# Reshaping a minibinder against Herpetosiphon glutaredoxin

The target is glutaredoxin from Herpetosiphon: MDWQLYMRPGCHLCDEAEQWLEALAHEFQAQLVCINILDDITVYERYKYKIPVLQIAAQSWYYPFNETTIRNALNSIPNPNQGV

The starting design is a 93-residue minibinder: GLSKKKLRKLFKEEGEEIFSEEVYKTMAAQIEKGYPEEAEEQLKDMLKDIKKKKPELYNEIIKVFPKYFDDKGNPKEVKIEFVKDFLDAVYGN

In silico complex, binder last:
Amino acid sequence: MDWQLYMRPGCHLCDEAEQWLEALAHEFQAQLVCINILDDITVYERYKYKIPVLQIAAQSWYYPFNETTIRNALNSIPNPNQGV
Amino acid sequence: GLSKKKLRKLFKEEGEEIFSEEVYKTMAAQIEKGYPEEAEEQLKDMLKDIKKKKPELYNEIIKVFPKYFDDKGNPKEVKIEFVKDFLDAVYGN
């Protein structure tokens, strides 16, 4: 199951989130996919001032979030890796 | 004062598309984590969006922050002082 991180080059908050999200996704047997918002005008207009944004299945997290926030949310879901 | 109160009201009514609470929290975090230049560039871009999409709101921003704009209504160089003042005026306290 893919976790999606909306980001752009030059976003330091995005770079920090990507580092710990990569490790956390691996722990949950998921793959982190970075989506560069500059690649699509509709995506860019939606997220340009809000990145980083994390999306897992139907849920989205807007900043602030951190590893503890995401881990707690995933552990609270009865089937957190439901896209397998 | 009254100008800031009107500015906050206009942001709630029509400005949240551009400068929502999530955007405020992101910019505050950029500053706190030592990335003020990202916050400066983001405000510069937001002001361009506001000028284009929300001209009444843009004019109210000038009224609240006259020292950061030239006499033609263009922003001067967007520095961290302006960013902090802007964040405080819209979401401060």
């Amino acid at each position: 199951m893919d976790w999606q991180l909306y980001m752009r080059p030059g976003c330091h908050l995005c770079d920090e989130a990507e580092q710990w999200l990569e490790a956390l996704a691996h722990e949950f047997q998921a793959q982190l996919v970075c989506i560069n918002i500059l690649d699509d005008i509709t995506v860019y207009e939606r997220y340009k001032y809000k990145i980083p944004v994390l999306q897992i299945a139907a849920q989205s997290w807007y900043y602030p979030f951190n590893e503890t926030t995401i881990r707690n949310a995933l552990n609270s879901i009865p089937n957190p890796n439901q896209g397998v | 004062g009254l100008s800031k109160k009107k500015l906050r009201k206009l942001f709630k009514e029509e400005g949240e598309e551009i400068f929502s609470e999530e955007v405020y929290k992101t910019m505050a975090a950029q500053i706190e984590k030592g990335y003020p230049e990202e916050a400066e560039e983001q405000l510069k871009d937001m002001l361009k969006d506001i000028k284009k999409k929300k001209p009444e709101l843009y004019n109210e921003i000038i009224k609240v922050f006259p020292k950061y704009f030239d006499d033609k209504g263009n922003p001067k160089e967007v520095k961290i002082e302006f960013v902090k003042d802007f964040l405080d005026a819209v979401y401060g306290n």

Every structure and effect described here is a computational prediction, with no binding measurements behind it.

## Around the target's H12, L13 and Y63

The first mutant combines S20→Q, in a binder loop, with A29→W, in helix 2, and ranks lower than the starting design. S20 only grazes the target's K50, while A29 rests against the target's Y63. The mutant has no reliable docked structure. Tryptophan may be too bulky for a space that alanine fits, but the two mutations cannot be judged separately.

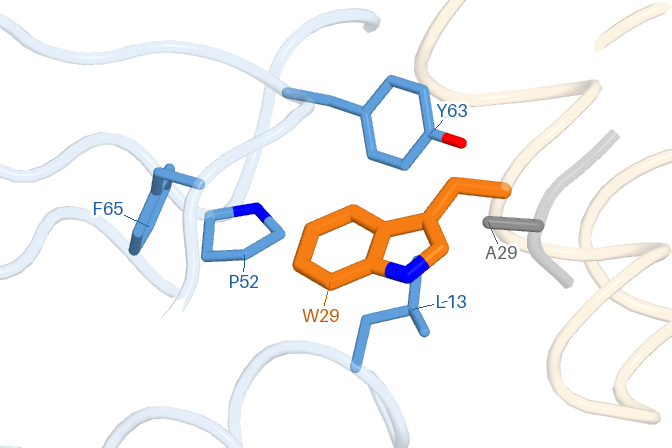
A29→W near the target's L13, P52, Y63 and F65, with the old side chain in gray, the new one in orange and target residues in blue. In every panel, a dashed line is a polar contact in that particular model; some don't hold up in repeat predictions, and the text doesn't count them.

Pairing A29→Q with D45→R, in helix 3, is predicted to be deleterious. Glutamine still packs on the target's Y63. Arginine keeps the backbone hydrogen bond to the target's Y49 but stops packing on it, and brings a positive charge close to the target's R8. The binder's Q42 also loses its hydrogen bond to the Y49 backbone. These costs may outweigh new contacts from binder F19 and K33.

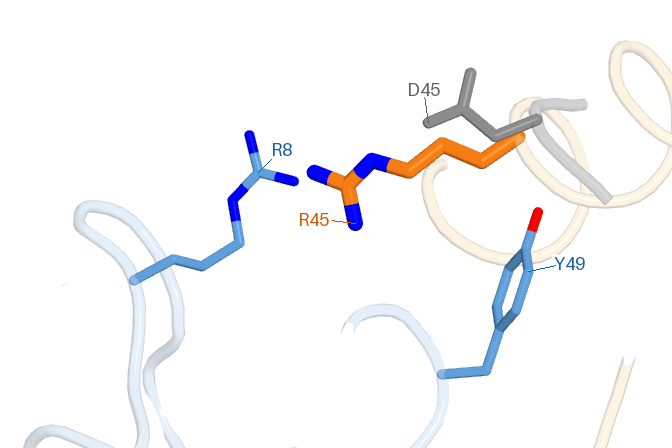
D45→R beside the target's R8 and Y49.

K33→R in helix 2 together with E38→R in helix 3 ranks far lower. Originally, K33 lies on the target's L13 and forms a salt bridge with its E16, while E38 packs on target C11 and H12 and hydrogen-bonds to both the side chain and backbone of H12. The mutant cannot be placed with confidence. Reversing the charge at 38 is the more drastic change and the likelier culprit.

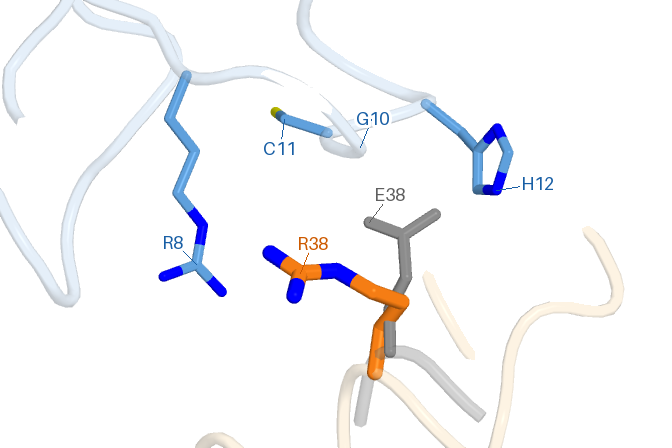
E38→R with the target's R8, G10, C11 and H12.

Y35→M, in the loop between helices 2 and 3, is computed to be unfavorable. The tyrosine packs against the target's H12 and E16 and hydrogen-bonds to E16. Methionine has neither the flat ring nor the hydroxyl, which may be why the model no longer settles on a binding position.

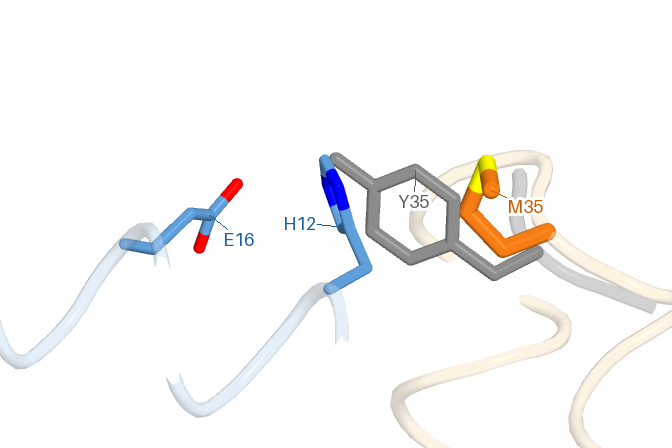
Y35→M next to the target's H12 and E16.

A mutant carrying A29→D and K33→Y also ranks lower. The aspartate adds a hydrogen bond to the target's Y63, and the tyrosine still covers its L13, but the salt bridge to target E16 is gone. Binder Q30 loses L13 too, and Q42 and D45 give up contacts with target Y49, although F19 gains one. The new hydrogen bond seems too little to repay these losses.

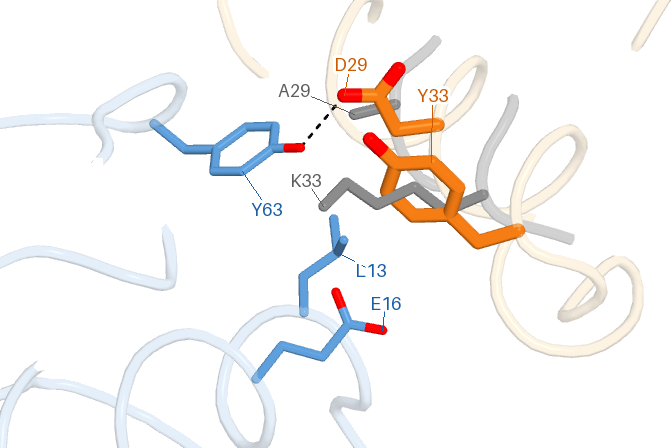
K33→Y and A29→D among the target's L13, E16 and Y63.

K33→Q with Y35→F is predicted to be damaging. Glutamine only brushes the target's L13 and Y63, and phenylalanine keeps the packing on target H12 but has no hydroxyl to offer. Both the salt bridge and the hydrogen bond to the target's E16 disappear, suggesting that this acid needs polar partners.

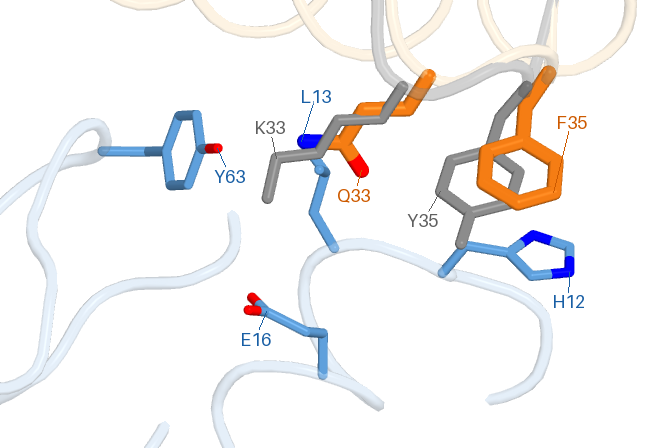
K33→Q and Y35→F facing the target's H12, L13, E16 and Y63.

Combining A29→Q with E38→M is computed to be strongly unfavorable, and the docking becomes uncertain. Glutamine at 29 was compatible with a docked complex earlier, so suspicion falls on methionine, which cannot reproduce the glutamate's hydrogen bonds to the target's H12.

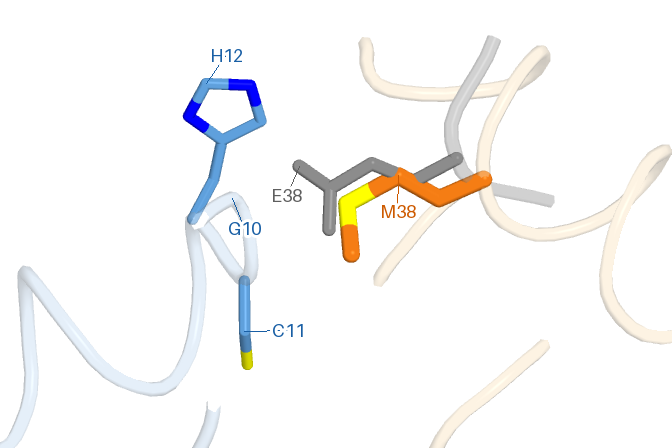
E38→M near the target's G10, C11 and H12.

## Helix 2 and its surroundings

L43→A in helix 3 plus E56→K in helix 4 is predicted to be neutral. Neither position makes lasting contact with the target, before or after. The binder's E38 slips off target C11 with no evident cost. The starting design remains the best design so far.

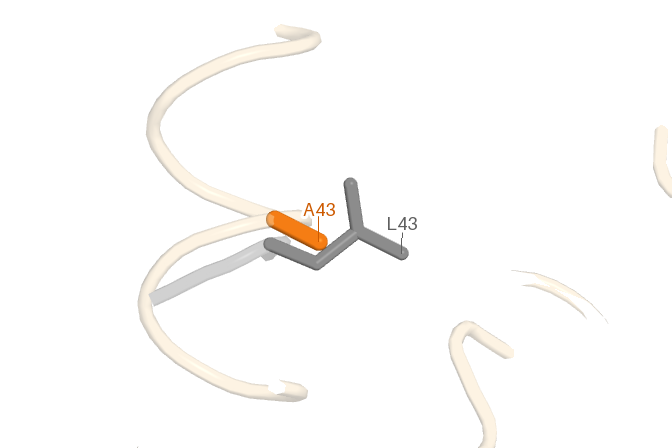
L43→A, with no target residue close enough to show.

K25→N, in helix 2, is predicted to be beneficial. Lysine only packs on the target's P64, whereas asparagine keeps that contact and adds a hydrogen bond to the backbone of target Y63. A short amide suits exposed backbone and has less flexibility to lose on binding, which may explain the gain. Binder E38 again loses its packing on target C11. This mutant becomes the best design so far, and N25 is carried forward.

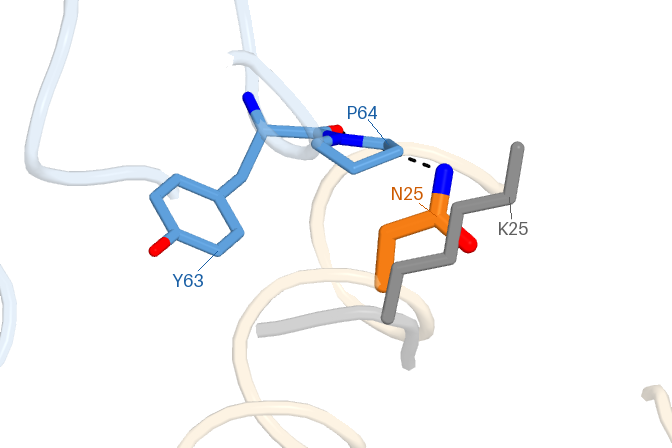
K25→N against the target's Y63 and P64.

Next door, T26→R ranks about level with that design. Threonine hydrogen-bonds to the backbone of the target's K50. Arginine instead stretches across target Y49, K50 and I51 and bonds to the I51 backbone. Binder M46 gains a hydrogen bond to target Y49 as Q42 loses one. The exchanges appear to cancel out, and the mutation is not kept.

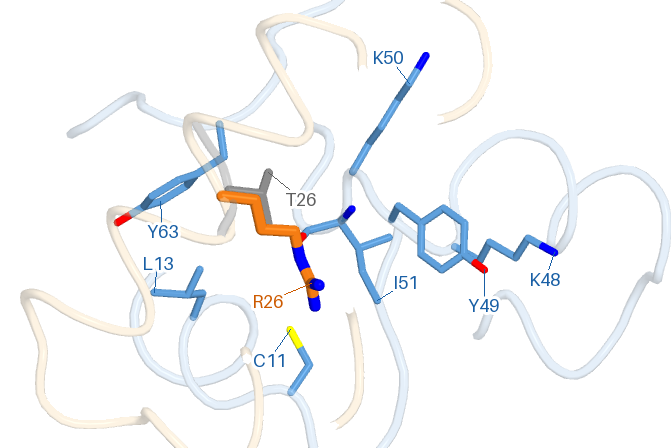
T26→R with the target's Y49, K50, I51 and neighboring residues.

E38→M on its own is predicted to be severely deleterious. Methionine packs on the target's C11 and H12, but the hydrogen bonds to the H12 side chain and backbone are lost. This single mutation shows that position 38 can cause a large drop by itself, and suggests that nonpolar contact is a poor substitute for the carboxylate.

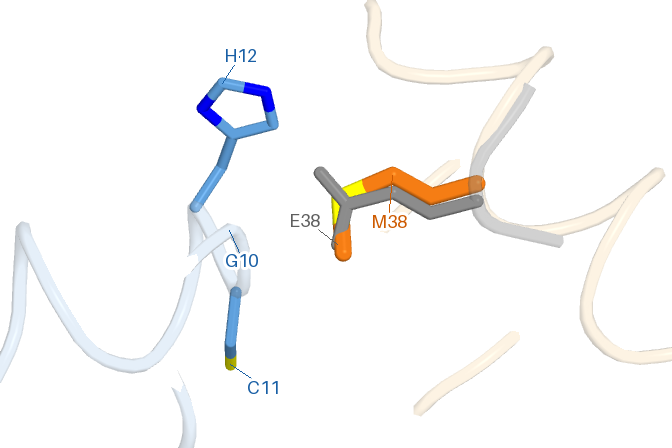
E38→M alongside the target's G10, C11 and H12.

V23→T with T26→V, both in helix 2, ranks far higher. V23 packs on the target's Y49 and K50, and the threonine replacing it stays on Y49 while hydrogen-bonding to its backbone. At 26, valine gives up the hydrogen bond to the K50 backbone and packs on target K50 and Y63. The two side chains are nearly the same shape, so the pair in effect moves a hydroxyl along the helix. It plausibly finds a better partner at 23 and leaves a nonpolar surface for Y63, though neither mutation can take the credit alone. Both join N25 in the best design so far.

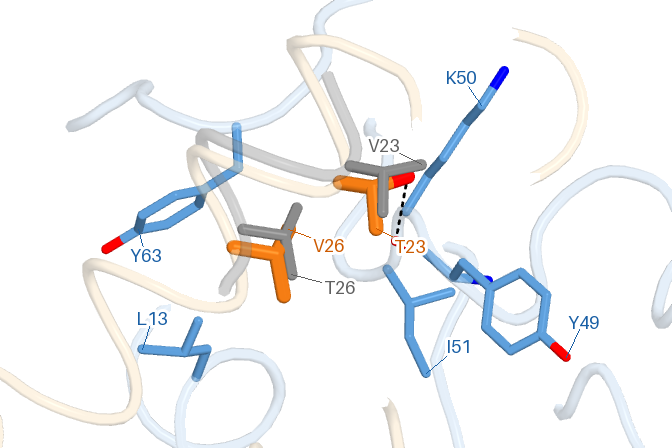
T26→V and V23→T with the target's L13, Y49, K50, I51 and Y63.

A28→K is predicted to be tolerated but brings no gain, and is not kept. Although it lies in helix 2, neither the alanine nor the lysine holds a contact with the target.

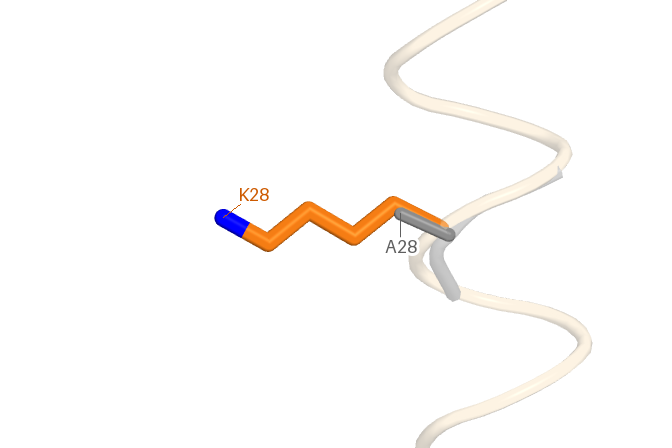
A28→K, with no target residue within drawing range.

## Helix 3 and the start of helix 2

D49→F, in helix 3, is computed to be unfavorable. The aspartate sits near the target's like-charged E45, but it forms a salt bridge with target K48 and both packs on and hydrogen-bonds to target Y49. Phenylalanine makes only glancing contact with these residues. Binder Q42 and D45 also lose their original contacts with Y49, though D45 finds a different hydrogen bond to it. The acid's polar interactions seem worth more than relief from the repulsion.

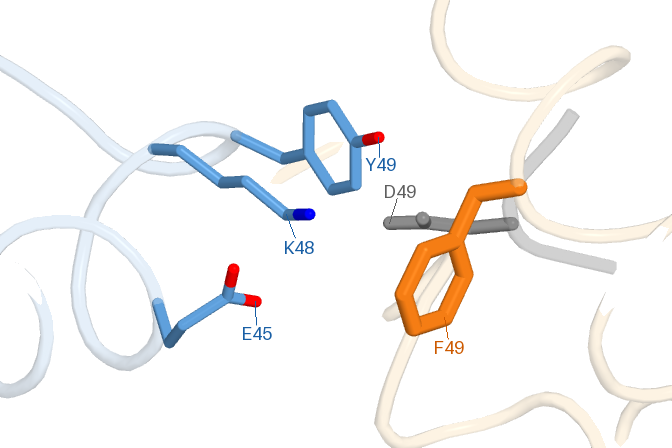
D49→F beside the target's E45, K48 and Y49.

The mutant with S20→A and E22→D ranks lower. Alanine drops the serine's faint contact with the target's K50. At the start of helix 2, aspartate packs on target K50 and Y62 as glutamate does, and even gains a salt bridge to K50. The contacts do not readily explain this result.

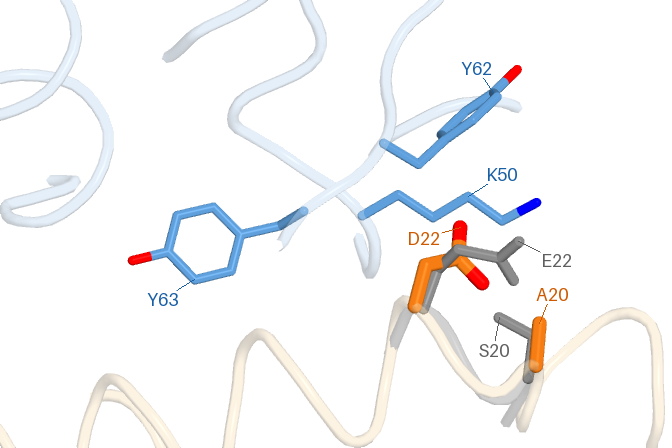
E22→D and S20→A near the target's K50, Y62 and Y63.

E38→H is predicted to be damaging, though less so than methionine was. Histidine packs on the target's H12 without making the glutamate's hydrogen bonds. Binder Y35 also loses its hydrogen bond to target E16, while K33 gains packing there. Even a polar replacement apparently fails to match the carboxylate's charge and geometry.

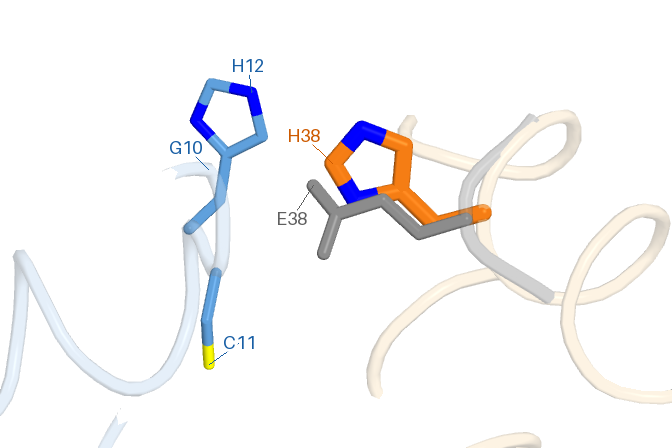
E38→H with the target's G10, C11 and H12.

E22→R together with D45→V ranks far lower, and no dependable complex emerges. E22 had packed on the target's K50 and Y62, and D45 on its Y49. Arginine could repel K50, and β-branched valine is a poorer fit for a helix than many residues, but either mutation or both could be responsible.

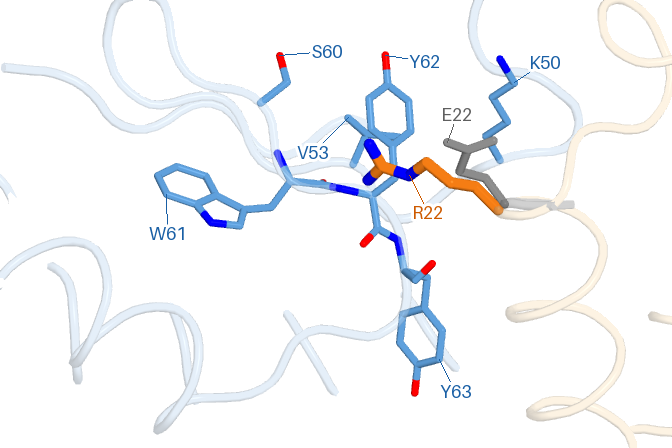
E22→R laid onto the earlier design's pose, with the target's K50, Y62, Y63 and nearby residues.

E37→G, in helix 3, is computed to be neutral and is not kept. Unlike its neighbor E38, this glutamate has no persistent contact with the target, and neither does the glycine.

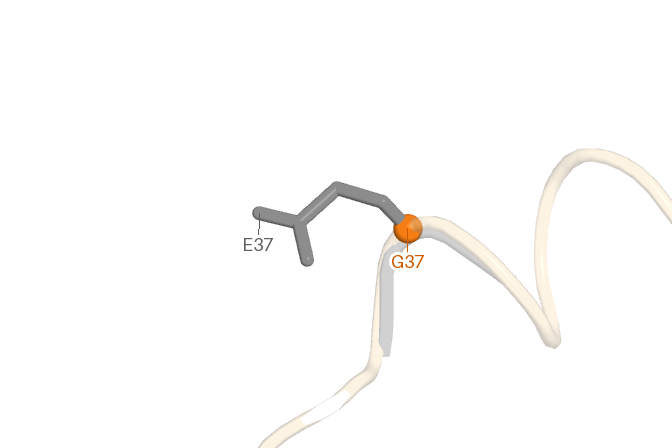
E37→G, with no target residue near enough to appear.

## The whole interface

The best design overall carries V23→T, K25→N and T26→V. It ranks far higher than the start, and its interface is predicted with confidence.

Its sequence is: GLSKKKLRKLFKEEGEEIFSEETYNVMAAQIEKGYPEEAEEQLKDMLKDIKKKKPELYNEIIKVFPKYFDDKGNPKEVKIEFVKDFLDAVYGN

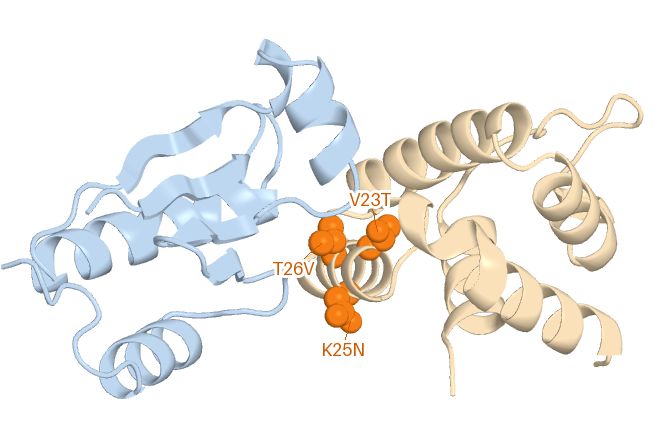
The final complex, with the target in pale blue, the binder in pale orange and the side chains that differ from the start as orange spheres.

The predictions favor a binder that surrounds the target's Y49 with both packing and hydrogen bonds, here from I18, T23, Q42, D45, M46 and D49. D49 also supplies an acid for the target's K48, while K53 pairs with the target's E45.

Along helix 2, they favor compact side chains that meet the target's backbone or lie against its rings. Threonine at 23 bonds to the Y49 backbone, in combination with valine at 26 against K50 and Y63. Asparagine at 25 bonds to the Y63 backbone, and alanine at 29 fits against Y63 and L13. Glutamate remains the preferred residue at 22, beside the target's K50 and Y62.

At the other end of the site, the target's H12 is best served by glutamate at 38, where every replacement ranks lower. The target's E16 favors lysine at 33 and tyrosine at 35, which also cover its L13 and H12, respectively.

The predictions argue against trading the polar groups at 35, 38 or 49 for nonpolar ones and, less certainly, against placing arginine near the target's R8 or K50. The mutations tried away from the interface, at 28, 37, 43 and 56, offer no predicted benefit.